# Substitutions in a minibinder against a Stenotrophomonas protein

Target, a polyhydroxyalkanoic acid system family protein from Stenotrophomonas: MSRLDIRHDHTHSPDVARSVIQEMVAKLGNSFPLKTEWVGDVLNFSGTGVKGLIELIPGQVHVTANLSFPASLMEDRVHGEIQRVLQEKLA

Starting design, a minibinder of 91 residues: NEPQFKPGETPEERKKRIEEMTKASKEALKYYLENSDEMTVDDVDELFRKLLRRLRKEGFTEEELKDIIKEFKKLKKKFKKRKKLKKLLKN

Backbone model:
């Protein structure tokens, strides 16, 4: 079982943050397909061996996820992609 | 090579563990390779190499890996055909 916990501070509007998060999840879905559902400011996502959420907090995005075998084999790819998108799009 | 057991594991418990991990491996390979548009052939090979490394670490024998390897070869062939068709349709 692999666990991701990423907090990213930013100064963007909630609309920009939501758009970036939607793009990020779409990119992750290209590596392993995900189902997503927005509940207020929380984007829930799940797939084969993947379950997590992304919370939009004022000035911060908080990503948490659990990756079970065999999706845990992709942890480094997933972690790096999340960090890259947040750093490039929500600097 | 000889079957490897976890500490205190019975033969029946090992058999169940191998069967469950084999099923999970095959299901995940099918899901990722059939539904991922952004993975390259190199990405697919890397994923499978990591999967085999993990299964060997979990105590799989080479005989126990044969069915998973056969399934991967079949799925990779379909994946390569799908990628080639998409390239032709874009041109």
């Amino acid at each position: 079982m692999s666990r991701l916990d990423i907090r990213h501070d930013h100064t963007h509007s909630p609309d920009v943050a939501r758009s970036v998060i939607q793009e990020m999840v779409a990119k992750l879905g290209n590596s392993f397909p995900l189902k997503t559902e927005w509940v207020g400011d929380v984007l829930n996502f799940s797939g084969t061996g993947v379950k997590g959420l992304i919370e939009l907090i004022p000035g911060q995005v908080h990503v948490t996820a659990n990756l079970s075998f065999p999706a845990s084999l992709m942890e480094d790819r997933v972690h790096g992609e999340i960090q890259r998108v947040l750093q490039e799009k929500l600097a | 090579n000889e079957p490897q057991f976890k500490p205190g594991e019975t033969p029946e418990e090992r058999k169940k563990r191998i069967e469950e991990m084999t099923k999970a491996s095959k299901e995940a390979l099918k899901y990722y390779l059939e539904n991922s548009d952004e993975m390259t052939v190199d990405d697919v090979d890397e994923l499978f190499r990591k999967l085999l490394r993990r299964l060997r670490k979990e105590g799989f024998t080479e005989e126990e890996l044969k069915d998973i390897i056969k399934e991967f070869k079949k799925l990779k062939k379909k994946f390569k055909k799908r990628k080639k068709l998409k390239k032709l349709l874009k041109n």

The site on the target comprised the stretch G29, N30, S31, F32 and P33, the largely nonpolar run F69, P70, A71, S72, L73 and M74, and the charged residues R77 and E81. F32, P33 and F69 lay in loops, and the rest in helices.

All structures and changes in binding described here came from computation, not from measurement. Each variant was built on and compared with the parent, meaning the best design up to that point.

## 1. M21H

With M21H in place, predicted binding fell. The substitution put a more polar ring in place of a flexible, nonpolar side chain in the binder's first helix. Neither design could be placed reliably on the target, so contacts could not explain the drop. The starting design remained the parent.

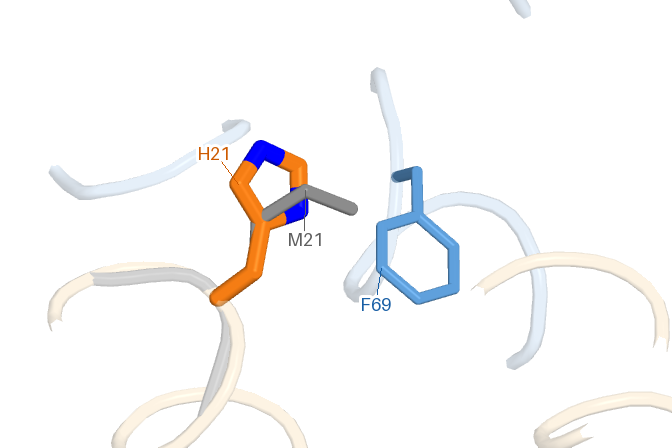
M21H near target F69, with the old binder laid onto the new pose; the old side chain is gray, the new one orange and target residues blue. Here and below, any dashes link polar atoms that lie close in one sampled model; a bond that most other predictions lack is treated as absent in the text.

## 2. Y31F

In the model, Y31F left the binder about as sticky toward the target as before. This first-helix position lost its hydroxyl and kept its aromatic ring. The binding arrangement was uncertain with either residue, and the substitution was not kept.

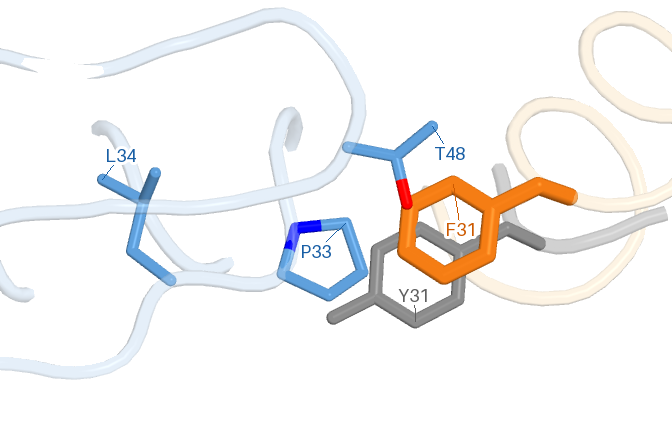
Y31F with target P33, L34 and T48.

## 3. R54A and L55Y

Given R54A and L55Y, the binder was expected to bind the target worse. Its second helix lost a long, positive side chain and gained an aromatic one next door. With no dependable placement for either design, the cause stayed unclear, and both substitutions were dropped.

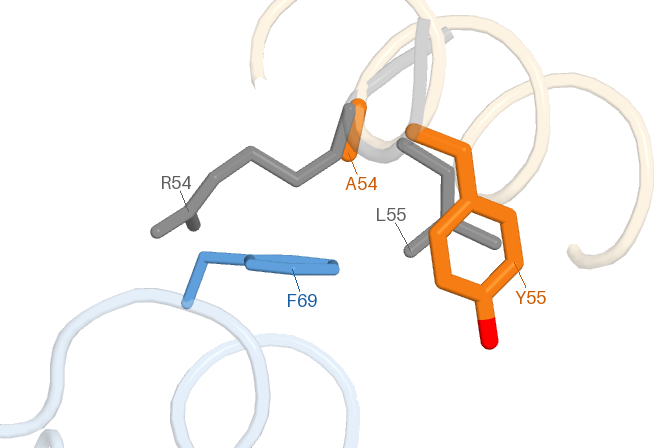
R54A and L55Y near target F69, with the old binder laid onto the new pose.

## 4. A28F

The main point about A28F was that it strengthened the predicted interaction. The binder now took up a well-defined position, with F28 in its first helix resting against target P70 and M74. A phenyl ring can cover nonpolar surface that alanine's methyl group cannot reach, and this probably gave the binder an anchor. The variant became the parent.

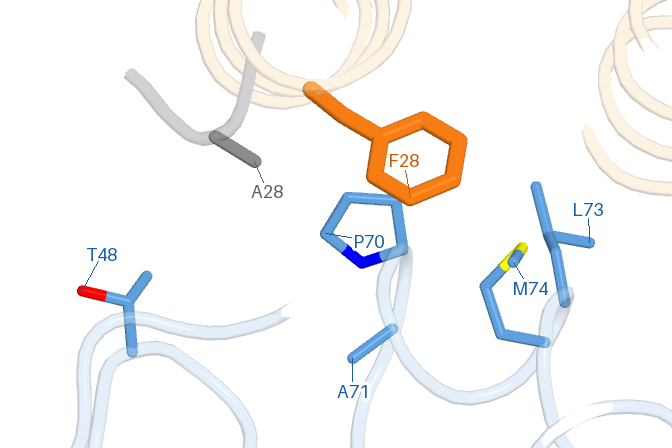
A28F with target T48, P70, A71, L73 and M74.

## 5. F28L and L55I

Versus the parent, the variant with F28L and L55I was predicted to bind far worse. Binder F28 had covered target P70 and M74, and binder L55 had met target F69; afterward the complex had no reliable arrangement. Losing the ring that had just helped was a plausible cause, although isoleucine's different branching could also have mattered. Neither substitution was kept.

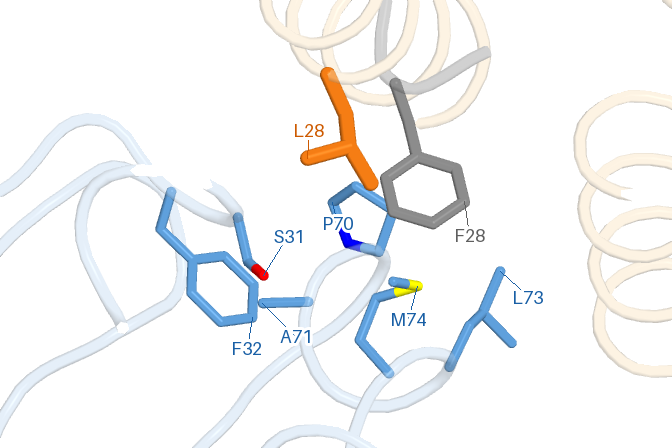
F28L with target S31, F32, P70, A71, L73 and M74.

## 6. Y31N

In the modelled complex, the Y31N variant bound about as favorably as the parent. Binder Y31 had lain against target S31 and P33, whereas the shorter, polar asparagine made no lasting contact. The ring's packing apparently contributed little in this parent. With nothing gained, Y31 stayed.

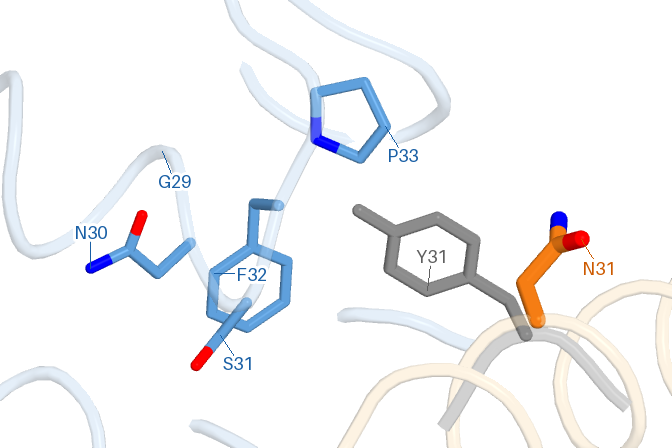
Y31N with target G29, N30, S31, F32 and P33.

## 7. L51K and R54Y

With L51K and R54Y in place, computed binding fell sharply. In the parent's second helix, L51 had touched target F69 and L73, and R54 had leaned on target F69. The variant had no settled position and was discarded. Burying lysine's charge against nonpolar residues would be costly, but that effect was not separated from the tyrosine's.

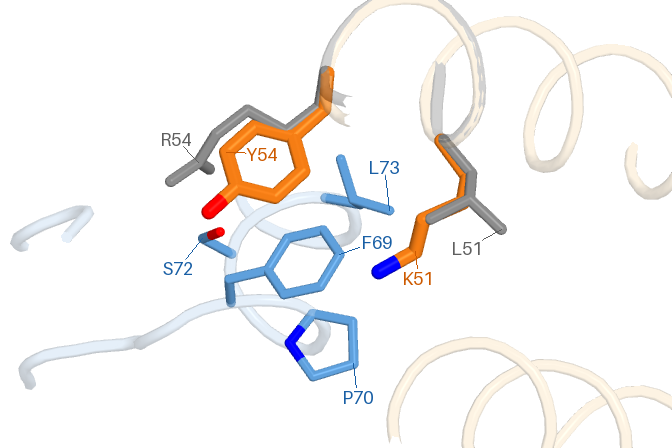
R54Y and L51K near target F69, P70, S72 and L73, with the variant laid onto the earlier design's pose.

## 8. D43E

In the prediction, D43E made the binder neither noticeably more nor less sticky. Both aspartate and the longer glutamate formed a salt bridge from the second helix to target R77, suggesting that charge mattered more than reach here. The parent was unchanged.

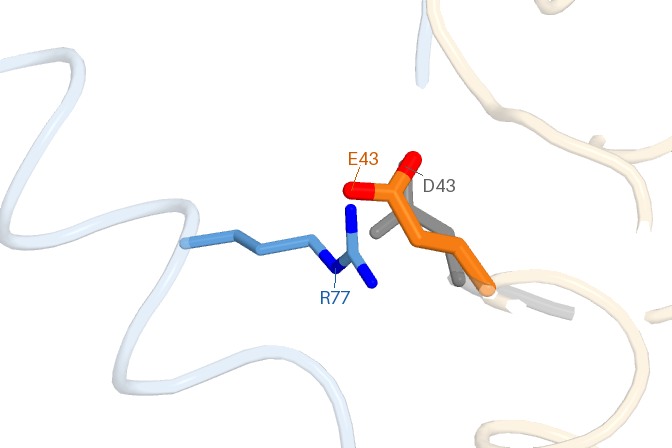
D43E with target R77.

## 9. Y31R

Given Y31R, the binder was expected to bind much as before. Tyrosine's packing against target S31 and P33 gave way to an arginine that only grazed target T48. Like asparagine, arginine suggested that this parent could do without the ring. It was not adopted.

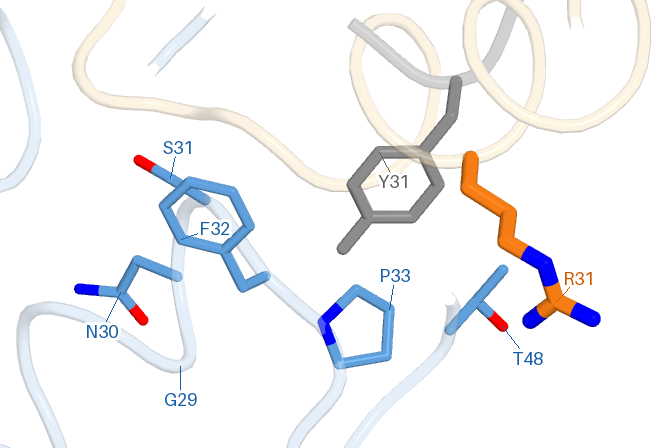
Y31R with target G29, N30, S31, F32, P33 and T48.

## 10. M21I and L51Y

Together, M21I and L51Y greatly weakened the predicted interaction. Binder M21 had contacted target F69 from the first helix, and binder L51 had contacted target F69 and L73 from the second. The variant could not be positioned with confidence and was dropped. A bulky tyrosine or a less flexible isoleucine may have spoiled the fit around target F69.

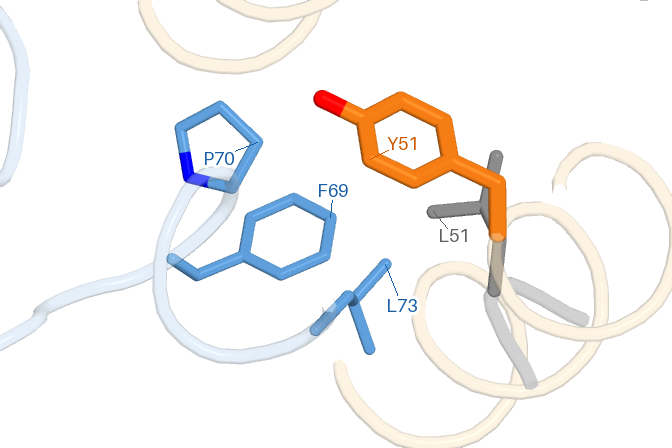
L51Y with target F69, P70 and L73.

## 11. K50H and L55M

Compared with the parent, the variant with K50H and L55M was predicted to bind worse. In the binder's second helix, K50 had only brushed target L73 and D76, while histidine settled against L73. Methionine at binder position 55 still met target F69. No packing partner was lost, so the contacts did not explain the decline. The parent stood.

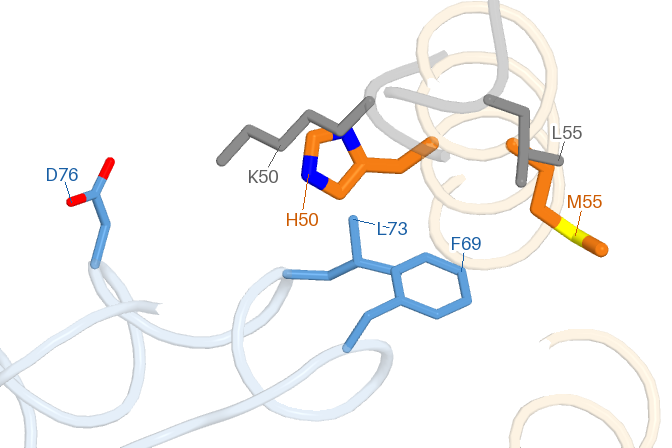
L55M and K50H with target F69, L73 and D76.

## 12. Y32L and D43E

In the modelled complex, the variant with Y32L and D43E bound far more favorably than the parent. In the binder's first helix, Y32 had hydrogen-bonded to the backbone of target S31 and lain against target S31, F32 and M74. Leucine kept only the packing with S31 and M74, while binder E43 preserved the salt bridge to target R77. Elsewhere, binder M39 gained contact with target R77, and binder L47 with target L73.

Because D43E alone had made little difference to the same parent, Y32L probably drove the gain, though the two may have cooperated. The smaller side chain perhaps let the binder seat more closely. Both substitutions were carried forward in the new parent.

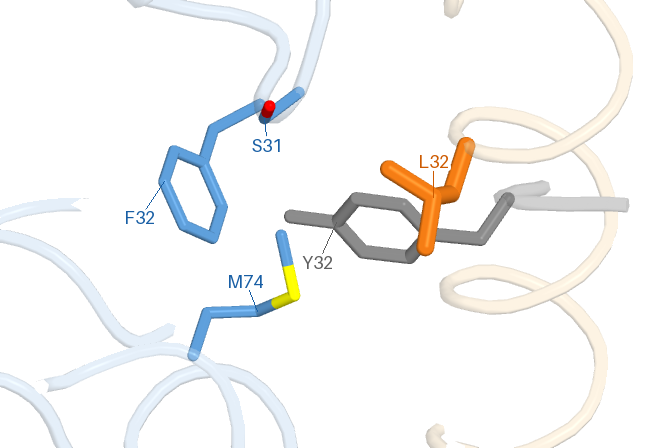
Y32L with target S31, F32 and M74.

## 13. E58D

With E58D in place, predicted binding stayed about level. Neither acid at this second-helix position made steady contact with the target, so shortening the side chain presumably changed little at the interface. E58 was retained.

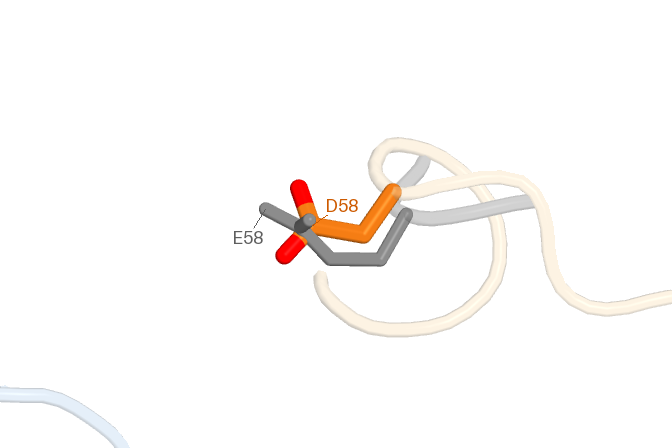
E58D, with no target residue near enough to be drawn.

## 14. Y31Q

In the model, Y31Q rendered the binder far less sticky toward the target. In this parent, Y31 hydrogen-bonded to the backbone of target G29 and lay across target S31, F32 and P33. Glutamine reached only P33, and binder L32 also lost its contact with target S31.

Position 31 had tolerated substitution earlier, but the tyrosine seemed to have inherited the job of holding this stretch of the target once binder Y32 was gone. Tolerance in one parent need not carry over to the next. Y31 was kept.

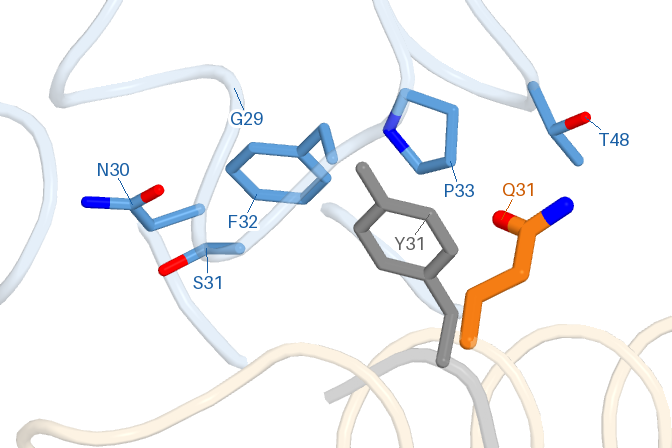
Y31Q with target G29, N30, S31, F32, P33 and T48.

## 15. L32F

Given L32F, the binder was expected to bind far worse. Both residues touched target S31 and M74, so the contacts alone did not account for the loss. Alongside the earlier tyrosine, the result suggested that an aromatic ring fitted this position less well than the more compact leucine, which stayed.

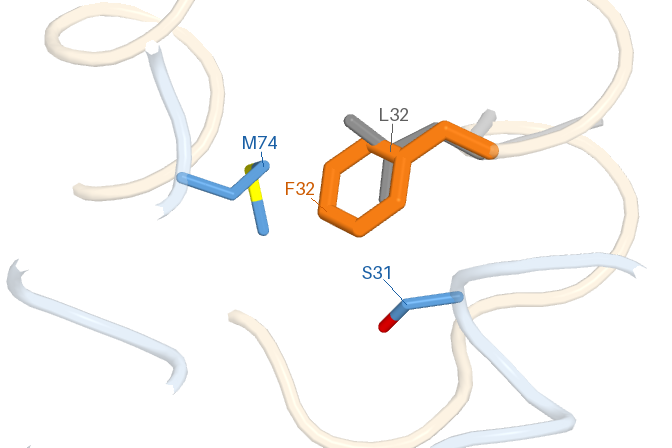
L32F with target S31 and M74.

## 16. E38D

The upshot of E38D was that it left the predicted interaction essentially alone. E38, in a binder loop, sat near the like charge of target E81. Aspartate remained near E81 but added a salt bridge and a backbone hydrogen bond to target R77. These brought no clear benefit, possibly because polar groups give up contacts with water to pair. The parent kept E38.

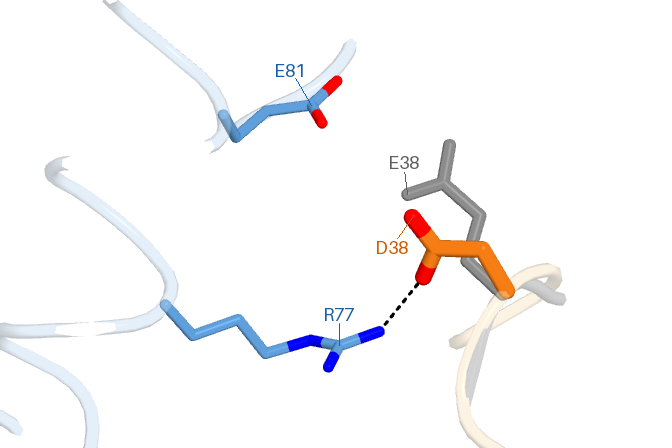
E38D with target R77 and E81.

## 17. E38L and K50L

Versus the parent, the variant with E38L and K50L was computed to bind worse. Leucine at binder position 38 removed the like-charge pairing with target E81 but found no stable partner. At binder position 50, leucine only skimmed target L73, as lysine had. The contacts offered no clear cause, although leaving nonpolar side chains exposed may have hurt. Neither substitution was kept.

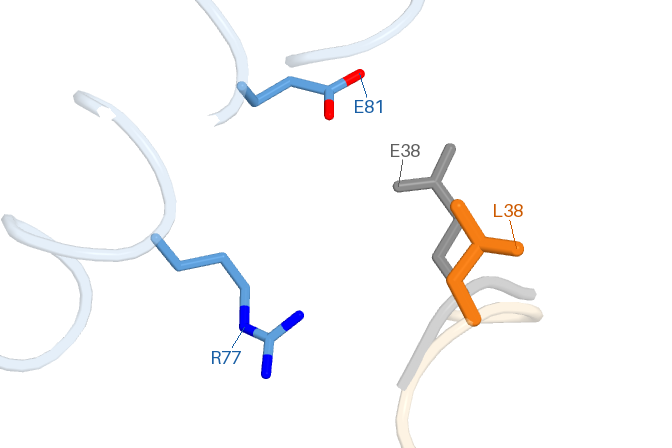
E38L with target R77 and E81.

## 18. Y31W

In the modelled complex, the Y31W variant bound far less favorably than the parent. Tryptophan still covered target S31, F32 and P33, but the hydrogen bond to target G29 disappeared. Binder L32 also parted from target S31, and binder M39 from target R77. An aromatic ring alone was apparently not enough: this parent seemed to need tyrosine's size and hydroxyl. Y31 stayed.

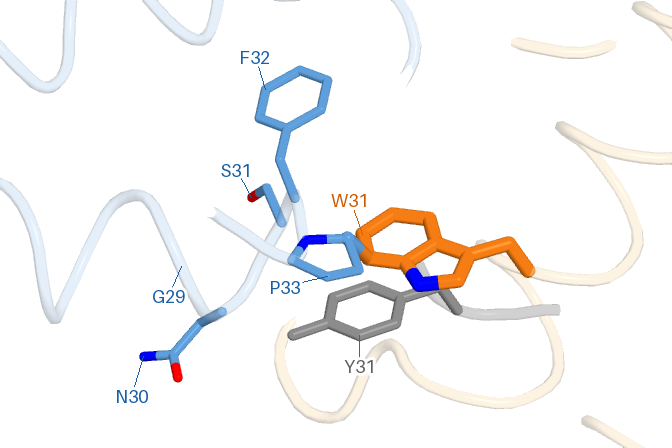
Y31W with target G29, N30, S31, F32 and P33.

## 19. E43R

With E43R in place, predicted binding fell. The salt bridge from binder position 43 to target R77 was replaced by two positive charges close together. Turning attraction into repulsion was the likely cause, consistent with both acids having served here. The substitution was dropped.

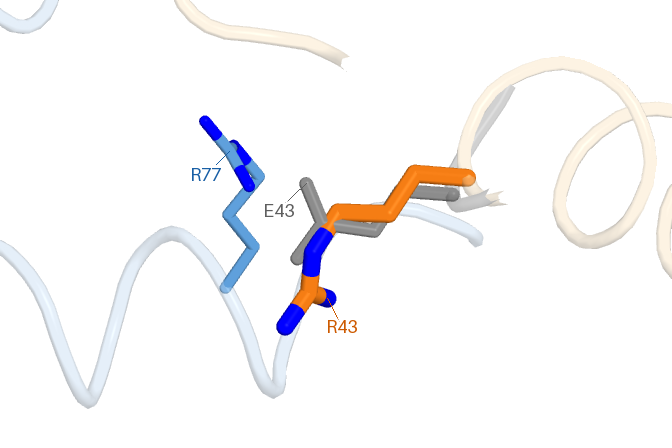
E43R with target R77.

## The best design

Variant 12, carrying A28F, Y32L and D43E, was the best overall. It was predicted to bind far better than the starting design, with a confidently modelled interface.

Final sequence: NEPQFKPGETPEERKKRIEEMTKASKEFLKYLLENSDEMTVDEVDELFRKLLRRLRKEGFTEEELKDIIKEFKKLKKKFKKRKKLKKLLKN

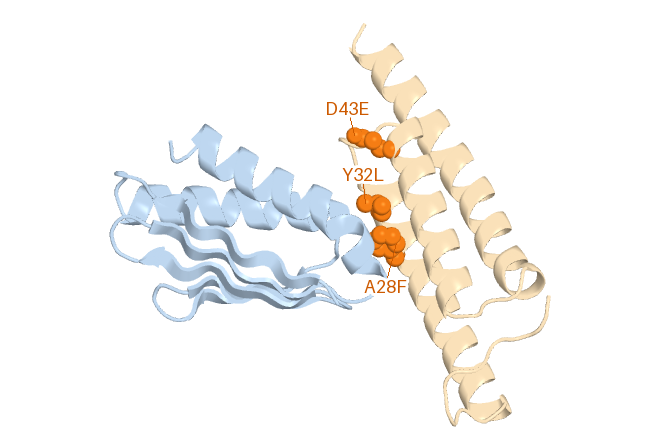
The whole final complex, with the target pale blue, the binder pale orange and the side chains that differ from the start as orange spheres.

## What this target wants from a binder

The predictions favored a nonpolar binder face fitted to target F69, P70, L73 and M74. Phenylalanine at binder position 28 appeared to anchor it on target P70 and M74, with leucine preferred to an aromatic residue at position 32. Binder M21, L51, R54 and L55 gathered around target F69, and binder L47 met target L73 and M74. Every variant that altered the group around F69 fared worse, but each carried two substitutions, so individual requirements remained unresolved.

The predictions also favored two polar features: tyrosine at binder position 31, packing over target S31, F32 and P33 while bonding to the backbone of G29, and an acid at binder position 43 facing target R77. In the best design they argued against glutamine or tryptophan at 31, phenylalanine at 32 and a positive charge at 43. More tentatively, they discouraged charge or extra bulk at binder position 51, and nonpolar side chains at positions with little target surface to cover.